Side-chain swaps in a minibinder against a TauD/TfdA family dioxygenase

The target is a bacterial TauD/TfdA family dioxygenase, possibly a single domain of it.

Target sequence: MHSARVTFDPARKTSTENTAEIDAGELEMGLHRENGNLPFTPDLQWFYCLEPARVGSETTICDGQRVLQELTPAVRRLFEQRQIKYSRRIPWPNVQRFLSVELQLPAHEVNDSHLEVVNQRVRGQHYRRLDQFLVSSERVTDAITVSCFSGRRAFCNSLLGPSVNYEPPLITWADGTDIDFEVWDEIKDVTARYTYDLFWNKGDVVVIDNSRVMHGRRRLADTGRRIFGAQSYRKGAIA

Starting binder sequence: MRVKIFVGDKSEEFDLPDNSPDAFAAALALIYEKIKSLSPEERRALQIYFEGFSFNTDGFGLRVSEDDDGNVKIKEI

This is the structural model for those sequences.
Amino acid sequence: MHSARVTFDPARKTSTENTAEIDAGELEMGLHRENGNLPFTPDLQWFYCLEPARVGSETTICDGQRVLQELTPAVRRLFEQRQIKYSRRIPWPNVQRFLSVELQLPAHEVNDSHLEVVNQRVRGQHYRRLDQFLVSSERVTDAITVSCFSGRRAFCNSLLGPSVNYEPPLITWADGTDIDFEVWDEIKDVTARYTYDLFWNKGDVVVIDNSRVMHGRRRLADTGRRIFGAQSYRKGAIA
Amino acid sequence: MRVKIFVGDKSEEFDLPDNSPDAFAAALALIYEKIKSLSPEERRALQIYFEGFSFNTDGFGLRVSEDDDGNVKIKEI
């Protein structure tokens, strides 16, 4: 599958949002697939360390392939059979900035017809303009991915984060019904068991398969920490 | 494997002989050296695209770093 950036004219200017300093707020950032609740999801997530923390503030990683293997059969089957839905109300300017990058046009030129283009092109995504200030976003997608690199299944999604530092999406099954508390407890327990800390040296670069590995961040204890993120996309084979 | 690296409006392309893990590791080394050569502003404009690529590790991914002698090292993590 080609990324959205590959299907649009790459000669257009791109914004700096693709490589951004990733520290936002002081609270722990829960495990997530980068842009896992958004219509355009990168294939690789890159991190590079300009300034490591002296203590704490670790980047976390969790192998979703291992998580999927370790879920109970009952919970694994639920996610095999049912899609999840992320629901949010997003300020219009924020949607414009996101689509500006993904559609390769100036943010102020993003309008309601571009919302409809995304709705038509991205299965499971529905934007609806509520008024001049807000956009309703519903994203229906699988919690279990097939890695676009290995072809193996993984539990790789944004059910647990990055939502702690700002308003989280409402998360339900695709039909709008609540996910049972026991299912949430199992996800938290299993992911926690297979979450590991990345310890940084200045100049380090790490790349993860964003279709397999979830990431997050421990509580920010050192505000001098400067870790930058970048995303990349796989193109399909050239004929 | 083909790798395209964009820094704003400028781009570079690299062709690697196959789509093996070794070819991907070579691509990572090229990307690492590119990142090192960029200013902070240029790093913020960085975009990377892969074609015909295989990424298969037993672990979480790959780490690229320098040893004390300045040699680039790539390890599974």

Every structure and every effect on binding described here comes from computation, not experiment.

1. The starting binder is the first template, the design against which a candidate is compared. L62Y changes a residue in its fourth strand that makes a backbone hydrogen bond with target V207. The swap is expected to enhance affinity and is carried forward. Y62 keeps that bond and also rests against V207, probably adding buried surface to the strand pairing.

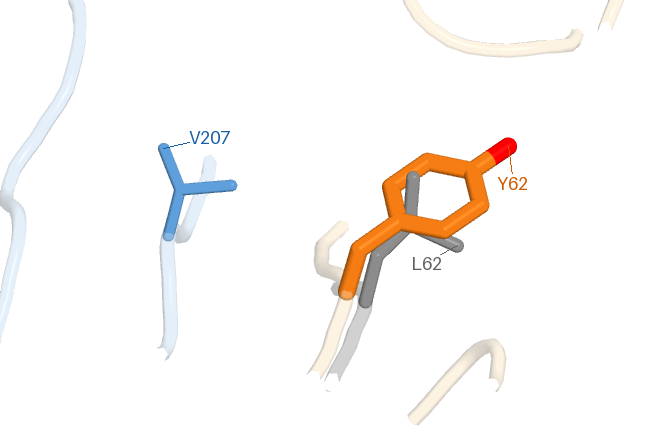
L62Y beside target V207, with the old side chain in gray, the new one in orange and the target in blue. The close-ups each come from a single predicted structure, whose polar contacts are dashed; a bond that most other predictions lack is treated as absent in the text.

2. This candidate combines I35A, Y49E and S65E. Binder I35, in the first helix, contacts target F8 and Y48; Y49 lies against target S3 and R5; S65 grazes target D204. It scores far below the template, which stays. No reliable bound arrangement emerges, so any cause is conjecture: alanine removes hydrophobic bulk, and E65 could bring a negative charge near target D204.

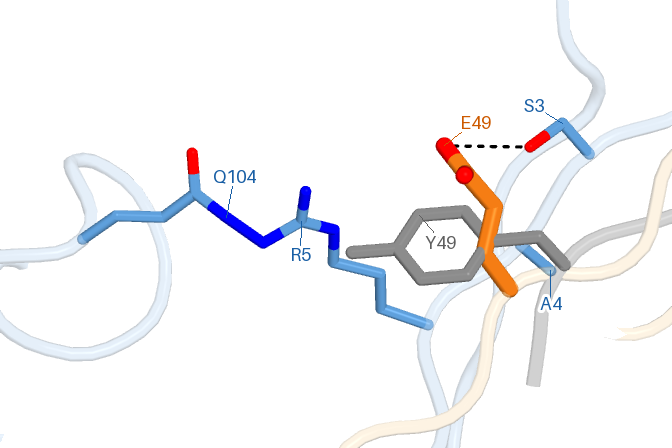
Y49E with target S3, A4, R5 and Q104.

3. P40A, Q47E and I48K are tested together. Binder P40, in the second helix, has no lasting partner; in the third strand, Q47 brushes target R5, V6 and Q104, and I48 contacts target V6. The set is predicted to impair binding severely and is dropped. The model cannot place the binder with confidence. Charging the hydrophobic position 48 is a plausible cause, though it is not tested alone.

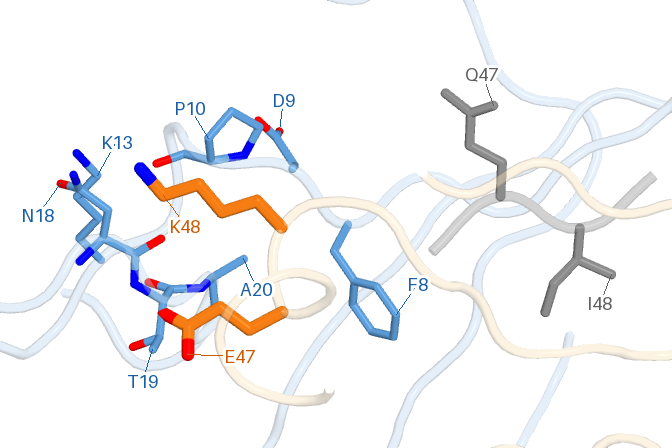
Q47E and I48K, overlaid on the template's pose, near target F8, D9, P10 and K13.

4. F53M alters a binder loop residue that sits against target L44 and F149. The candidate scores above the template and replaces it. M53 only skims target L44, F149 and R234, but the binder repositions: its R43 reaches target Y48 and its F50 reaches target L44 and S232, while D58 and F60 lose some interactions. The flexible methionine may permit a better overall seating.

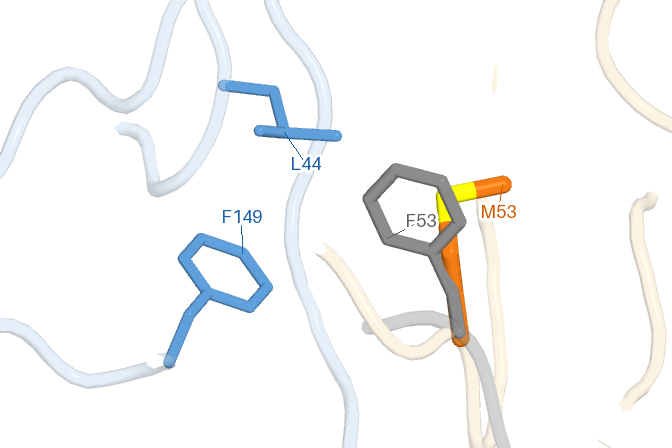
F53M with target L44 and F149.

5. I48L and F50Q both fall in the binder's third strand. I48 contacts target W46 and S232; F50 touches target L44, F149 and S232 through R234, with backbone bonds to Y233 and K235. The pair is expected to reduce affinity and is not kept. L48 retains its partners, whereas Q50 has only hydrogen bonds to target S232 and Y233. Lost aromatic packing is the likelier cause.

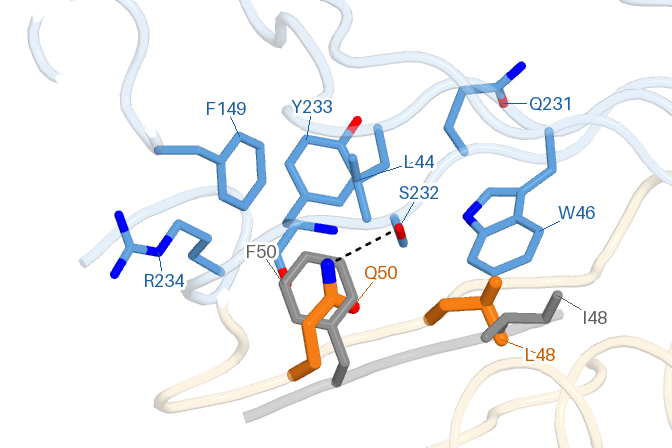
F50Q and I48L near target L44, W46, F149 and S232.

6. F6L is paired with I35V. Binder F6, in the first strand, scarcely reaches target R12, while I35 contacts target Y48 and V205. The result falls far below the template, which is retained. L6 makes no persistent contact, V35 loses target V205, and the binder moves, separating its F50 from target L44. Valine may be too short to span both partners.

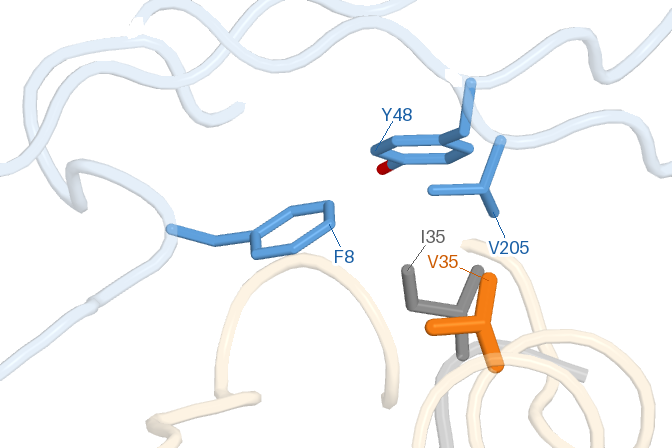
I35V with target F8, Y48 and V205.

7. F6N and P40E change the binder residue that grazes target R12 and a second-helix residue with no stable partner. Together they are predicted to improve binding, and both enter the template. N6 stays clear of the target, while E40 forms a salt bridge with target R226. That charge pair probably supplies the gain, although neither swap is isolated.

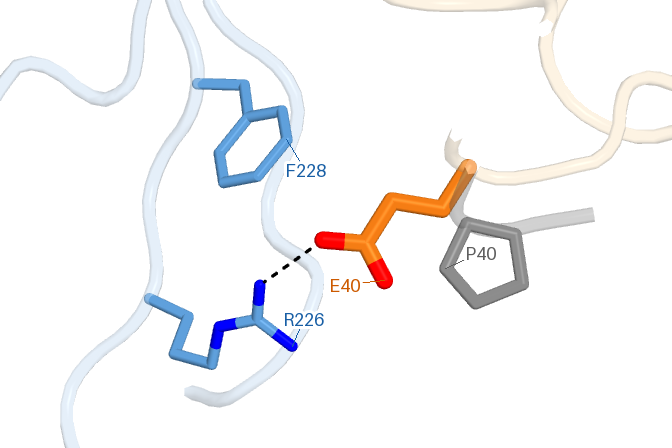
P40E with target R226 and F228.

8. R63Y replaces a binder fourth-strand arginine that hydrogen-bonds to the backbone of target F199, forms a salt bridge with D204 and lies against V206. This single swap is expected to reduce affinity sharply, so R63 stays. Tyrosine still contacts target V206 and hydrogen-bonds to D204, but the salt bridge and the F199 bond disappear. The site appears to need arginine's charge and reach.

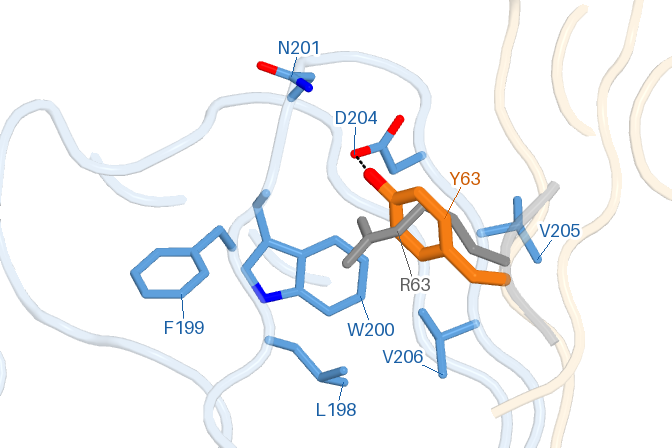
R63Y near target F199, D204 and V206.

9. The swaps here are I35V, F50L and I77L. Binder I35 spans target Y48 and V205; F50 contacts target L44, W46 and S232 and bonds to the K235 backbone; the terminal I77 meets target V206. The candidate scores far below the template and is set aside. V35 again loses target V205, L50 keeps only W46, and L77 merely brushes V206 and its neighbors. Thinner hydrophobic packing at several sites could explain the drop.

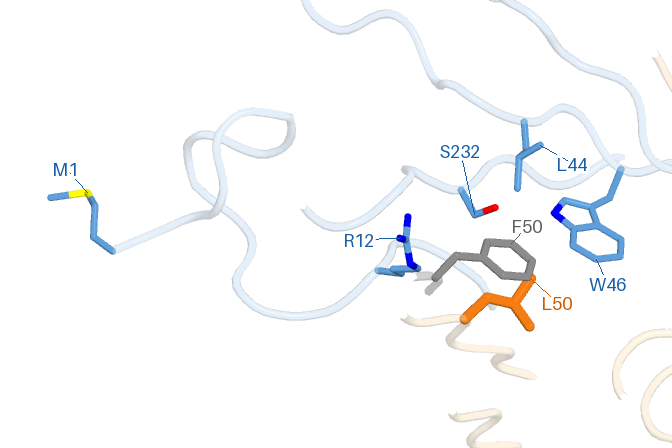
F50L near target L44, W46 and S232.

10. A45Q, Y49A and G59D are combined. Binder A45 has no regular partner, Y49 touches target H2, and the backbone of loop residue G59 bonds to target R212. Predicted binding is essentially unchanged, and the template stands. Q45 and A49 make no lasting contacts, and D59 only grazes target R212. Binder D58 gains a salt bridge with target R152 while F55 and F60 shed some packing, so gains and losses may cancel.

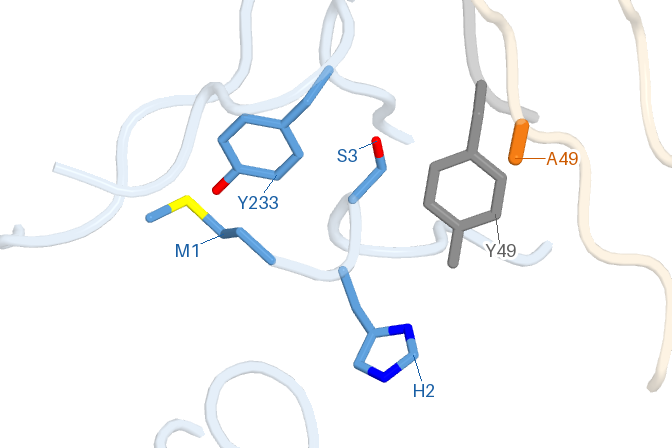
Y49A with target M1, H2, S3 and Y233.

11. This candidate carries A45S, I48L and F50P. Binder A45 lacks a partner, I48 lightly touches target Q231 through Y233, and F50 contacts target L44, W46 and S232 and bonds to the K235 backbone. A large loss of affinity is expected, and none is adopted. S45 remains free, L48 skims target W46 and S232, and P50 keeps only S232. Proline lacks both an aromatic ring and a backbone NH, which probably makes it a poor fit for this strand.

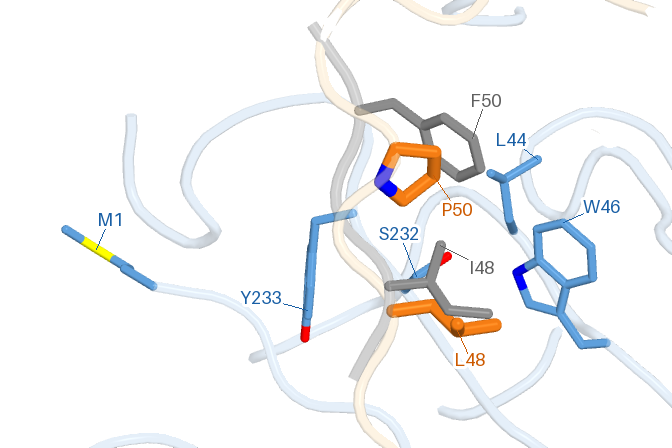
F50P and I48L near target L44, W46, S232 and Y233.

12. D15N accompanies F60K. Binder D15, in the second strand, lies off the interface; F60, in the fourth, nestles among target I61, C62, D63, Y196 and V213. The pair is predicted to impair binding greatly and is discarded. N15 remains uninvolved. K60 contacts target D63, R212 and V213 and gains a backbone bond to D209, while binder F55 loses several partners. Partly burying a positive charge beside target R212 may be costly.

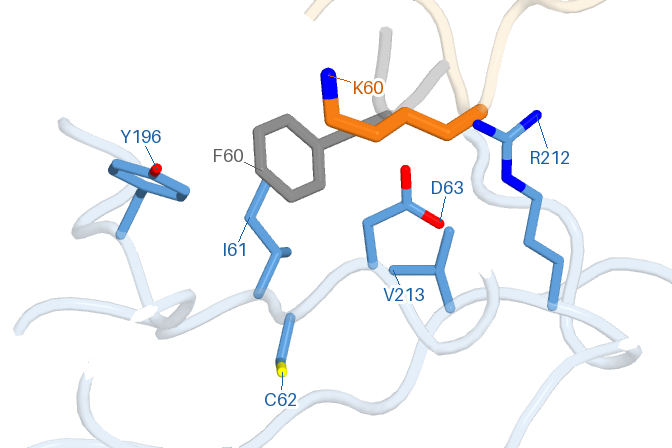
F60K near target I61, D63, Y196, R212 and V213.

13. E40I, R44Y and F60I are made together. Binder E40 pairs with target R226, R44 sits near that same positive charge, and F60 occupies the site around target Y196 and V213. The candidate scores far below the template, which is unchanged. I40 only grazes target L50, Y44 meets target P10 and F228, and I60 contacts target D63, R212 and V213, with a backbone bond to D209. The missing salt bridge and isoleucine's branched shape are both possible causes.

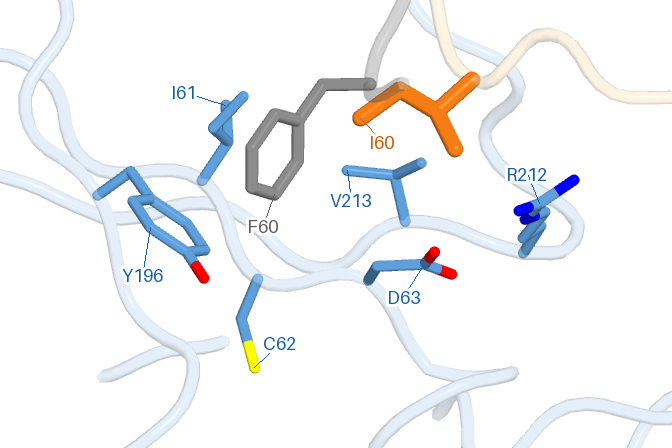
F60I near target I61, D63, Y196, R212 and V213.

14. E40Y and Y49E replace the binder's partners for target R226 and H2, respectively. They are expected to reduce affinity and are not retained. Y40 lies against target F228, and E49 brushes target H2 and A4. Because position 49 accepted alanine in candidate 10, the lost salt bridge is the stronger suspect.

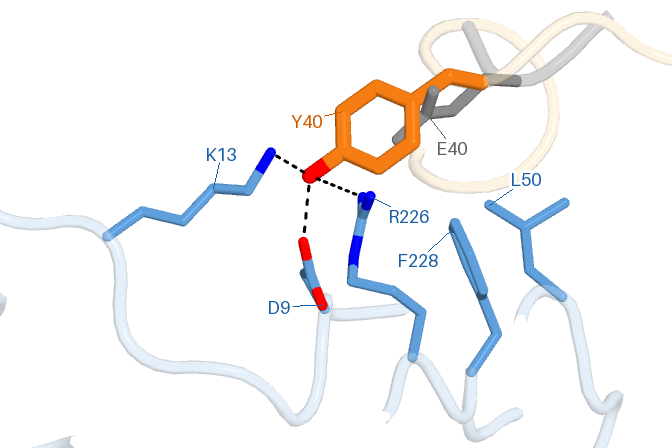
E40Y near target L50, R226 and F228.

15. R43L, N56K and F60L come as a set. Binder R43, in the second helix, touches and hydrogen-bonds to target Y48; loop residue N56 skims target F149 and S150; F60 sits among target I61, C62, D63, Y196 and V213. The set is predicted to improve binding and becomes the template. L43 contacts both target Y48 and F228, an aromatic surface that plausibly suits leucine, and K56 remains marginal. Binder T57 gains packing and a backbone bond with target F149, while F55 loses some partners. L60 makes the same contacts as K60 and I60 did, so those cannot explain the different result, and no single swap can be credited.

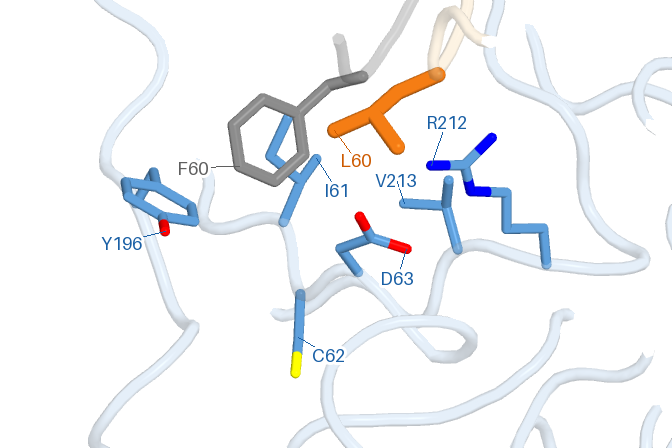
F60L near target I61, D63, Y196, R212 and V213.

16. Y32I changes a binder first-helix residue resting on target V205. It scores below the template, so tyrosine stays. I32 still touches target V205, leaving the loss unexplained by contacts; the broader ring may simply cover the valine better.

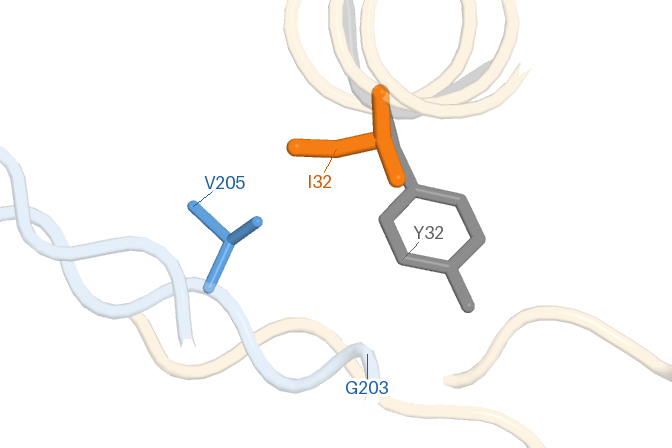
Y32I with target G203 and V205.

17. Q47N shortens a binder third-strand residue that has no consistent target contact. The swap is predicted to impair binding and is dropped. N47 grazes target T7 and binder Y49 gains target R5, but binder I48 loses target W46 and F50 loses target L44. The effect seems indirect, through a disturbed strand.

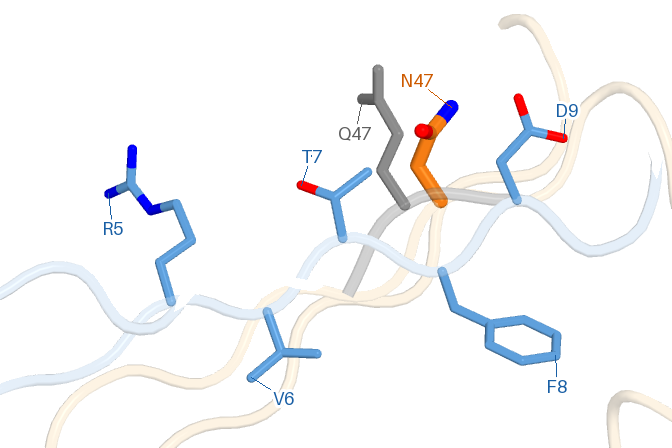
Q47N near target R5, V6, T7 and F8.

18. R44L replaces a binder second-helix arginine that contacts target F228 and sits near the like-charged R226. The candidate scores about level with the template and is not adopted. The leucine touches target F8 and F228. Removing the apparent repulsion brings no clear benefit, perhaps because solvent already screens it.

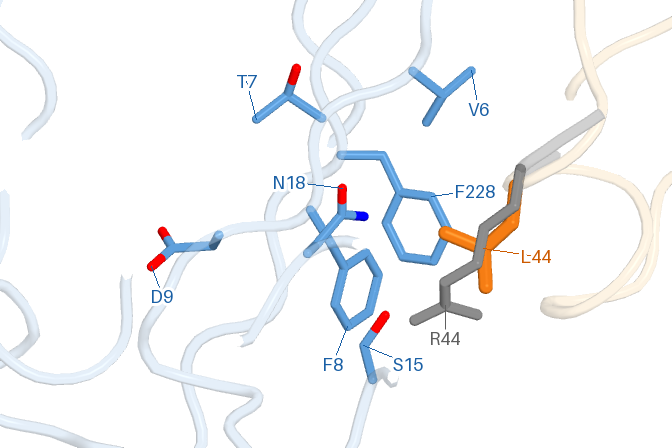
R44L near target F8, D9 and F228.

The best design is candidate 15, which carries F6N, P40E, R43L, F53M, N56K, F60L and L62Y. It scores far above the starting binder, and its interface is modelled with confidence.

Final binder sequence: MRVKINVGDKSEEFDLPDNSPDAFAAALALIYEKIKSLSEEELRALQIYFEGMSFKTDGLGYRVSEDDDGNVKIKEI

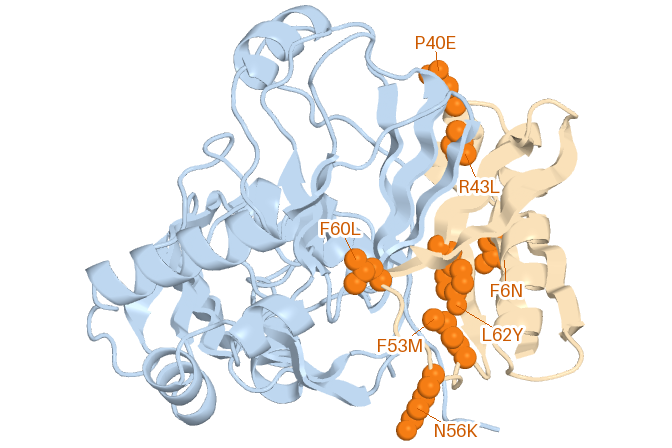
The final complex, with the target in pale blue, the binder in pale orange and the side chains that differ from the start as orange spheres.

The predictions favor a binder that pairs a strand with the target and covers the neighboring hydrophobic surface. Binder positions 60, 62 and 64 make backbone bonds to target D209, V207 and V205. Tyrosine is preferred to leucine at 62, and arginine to tyrosine at 63, where it engages target D204 and F199. Leucine at 60 belongs to the best design, although its own contribution is unresolved.

On the hydrophobic surface, the predictions favor binder F50 against target L44 and W46, Y32 on target V205, I35 between target Y48 and V205, and flexible M53 near target F149. Binder L28, I31 and I48 also cover target W46. Binder E40 opposite target R226 and L43 against target Y48 and F228 complete the preferred pattern, though each arrived with other swaps.

The changes to avoid, on these predictions, are removing the charge at binder 40 or 63, shrinking 32, 35 or 47, replacing the ring at 50, and placing lysine at 48 or 60. Only the warnings for 32, 47 and 63 rest on single swaps. Binder positions 6, 44, 45 and 49 appear more tolerant.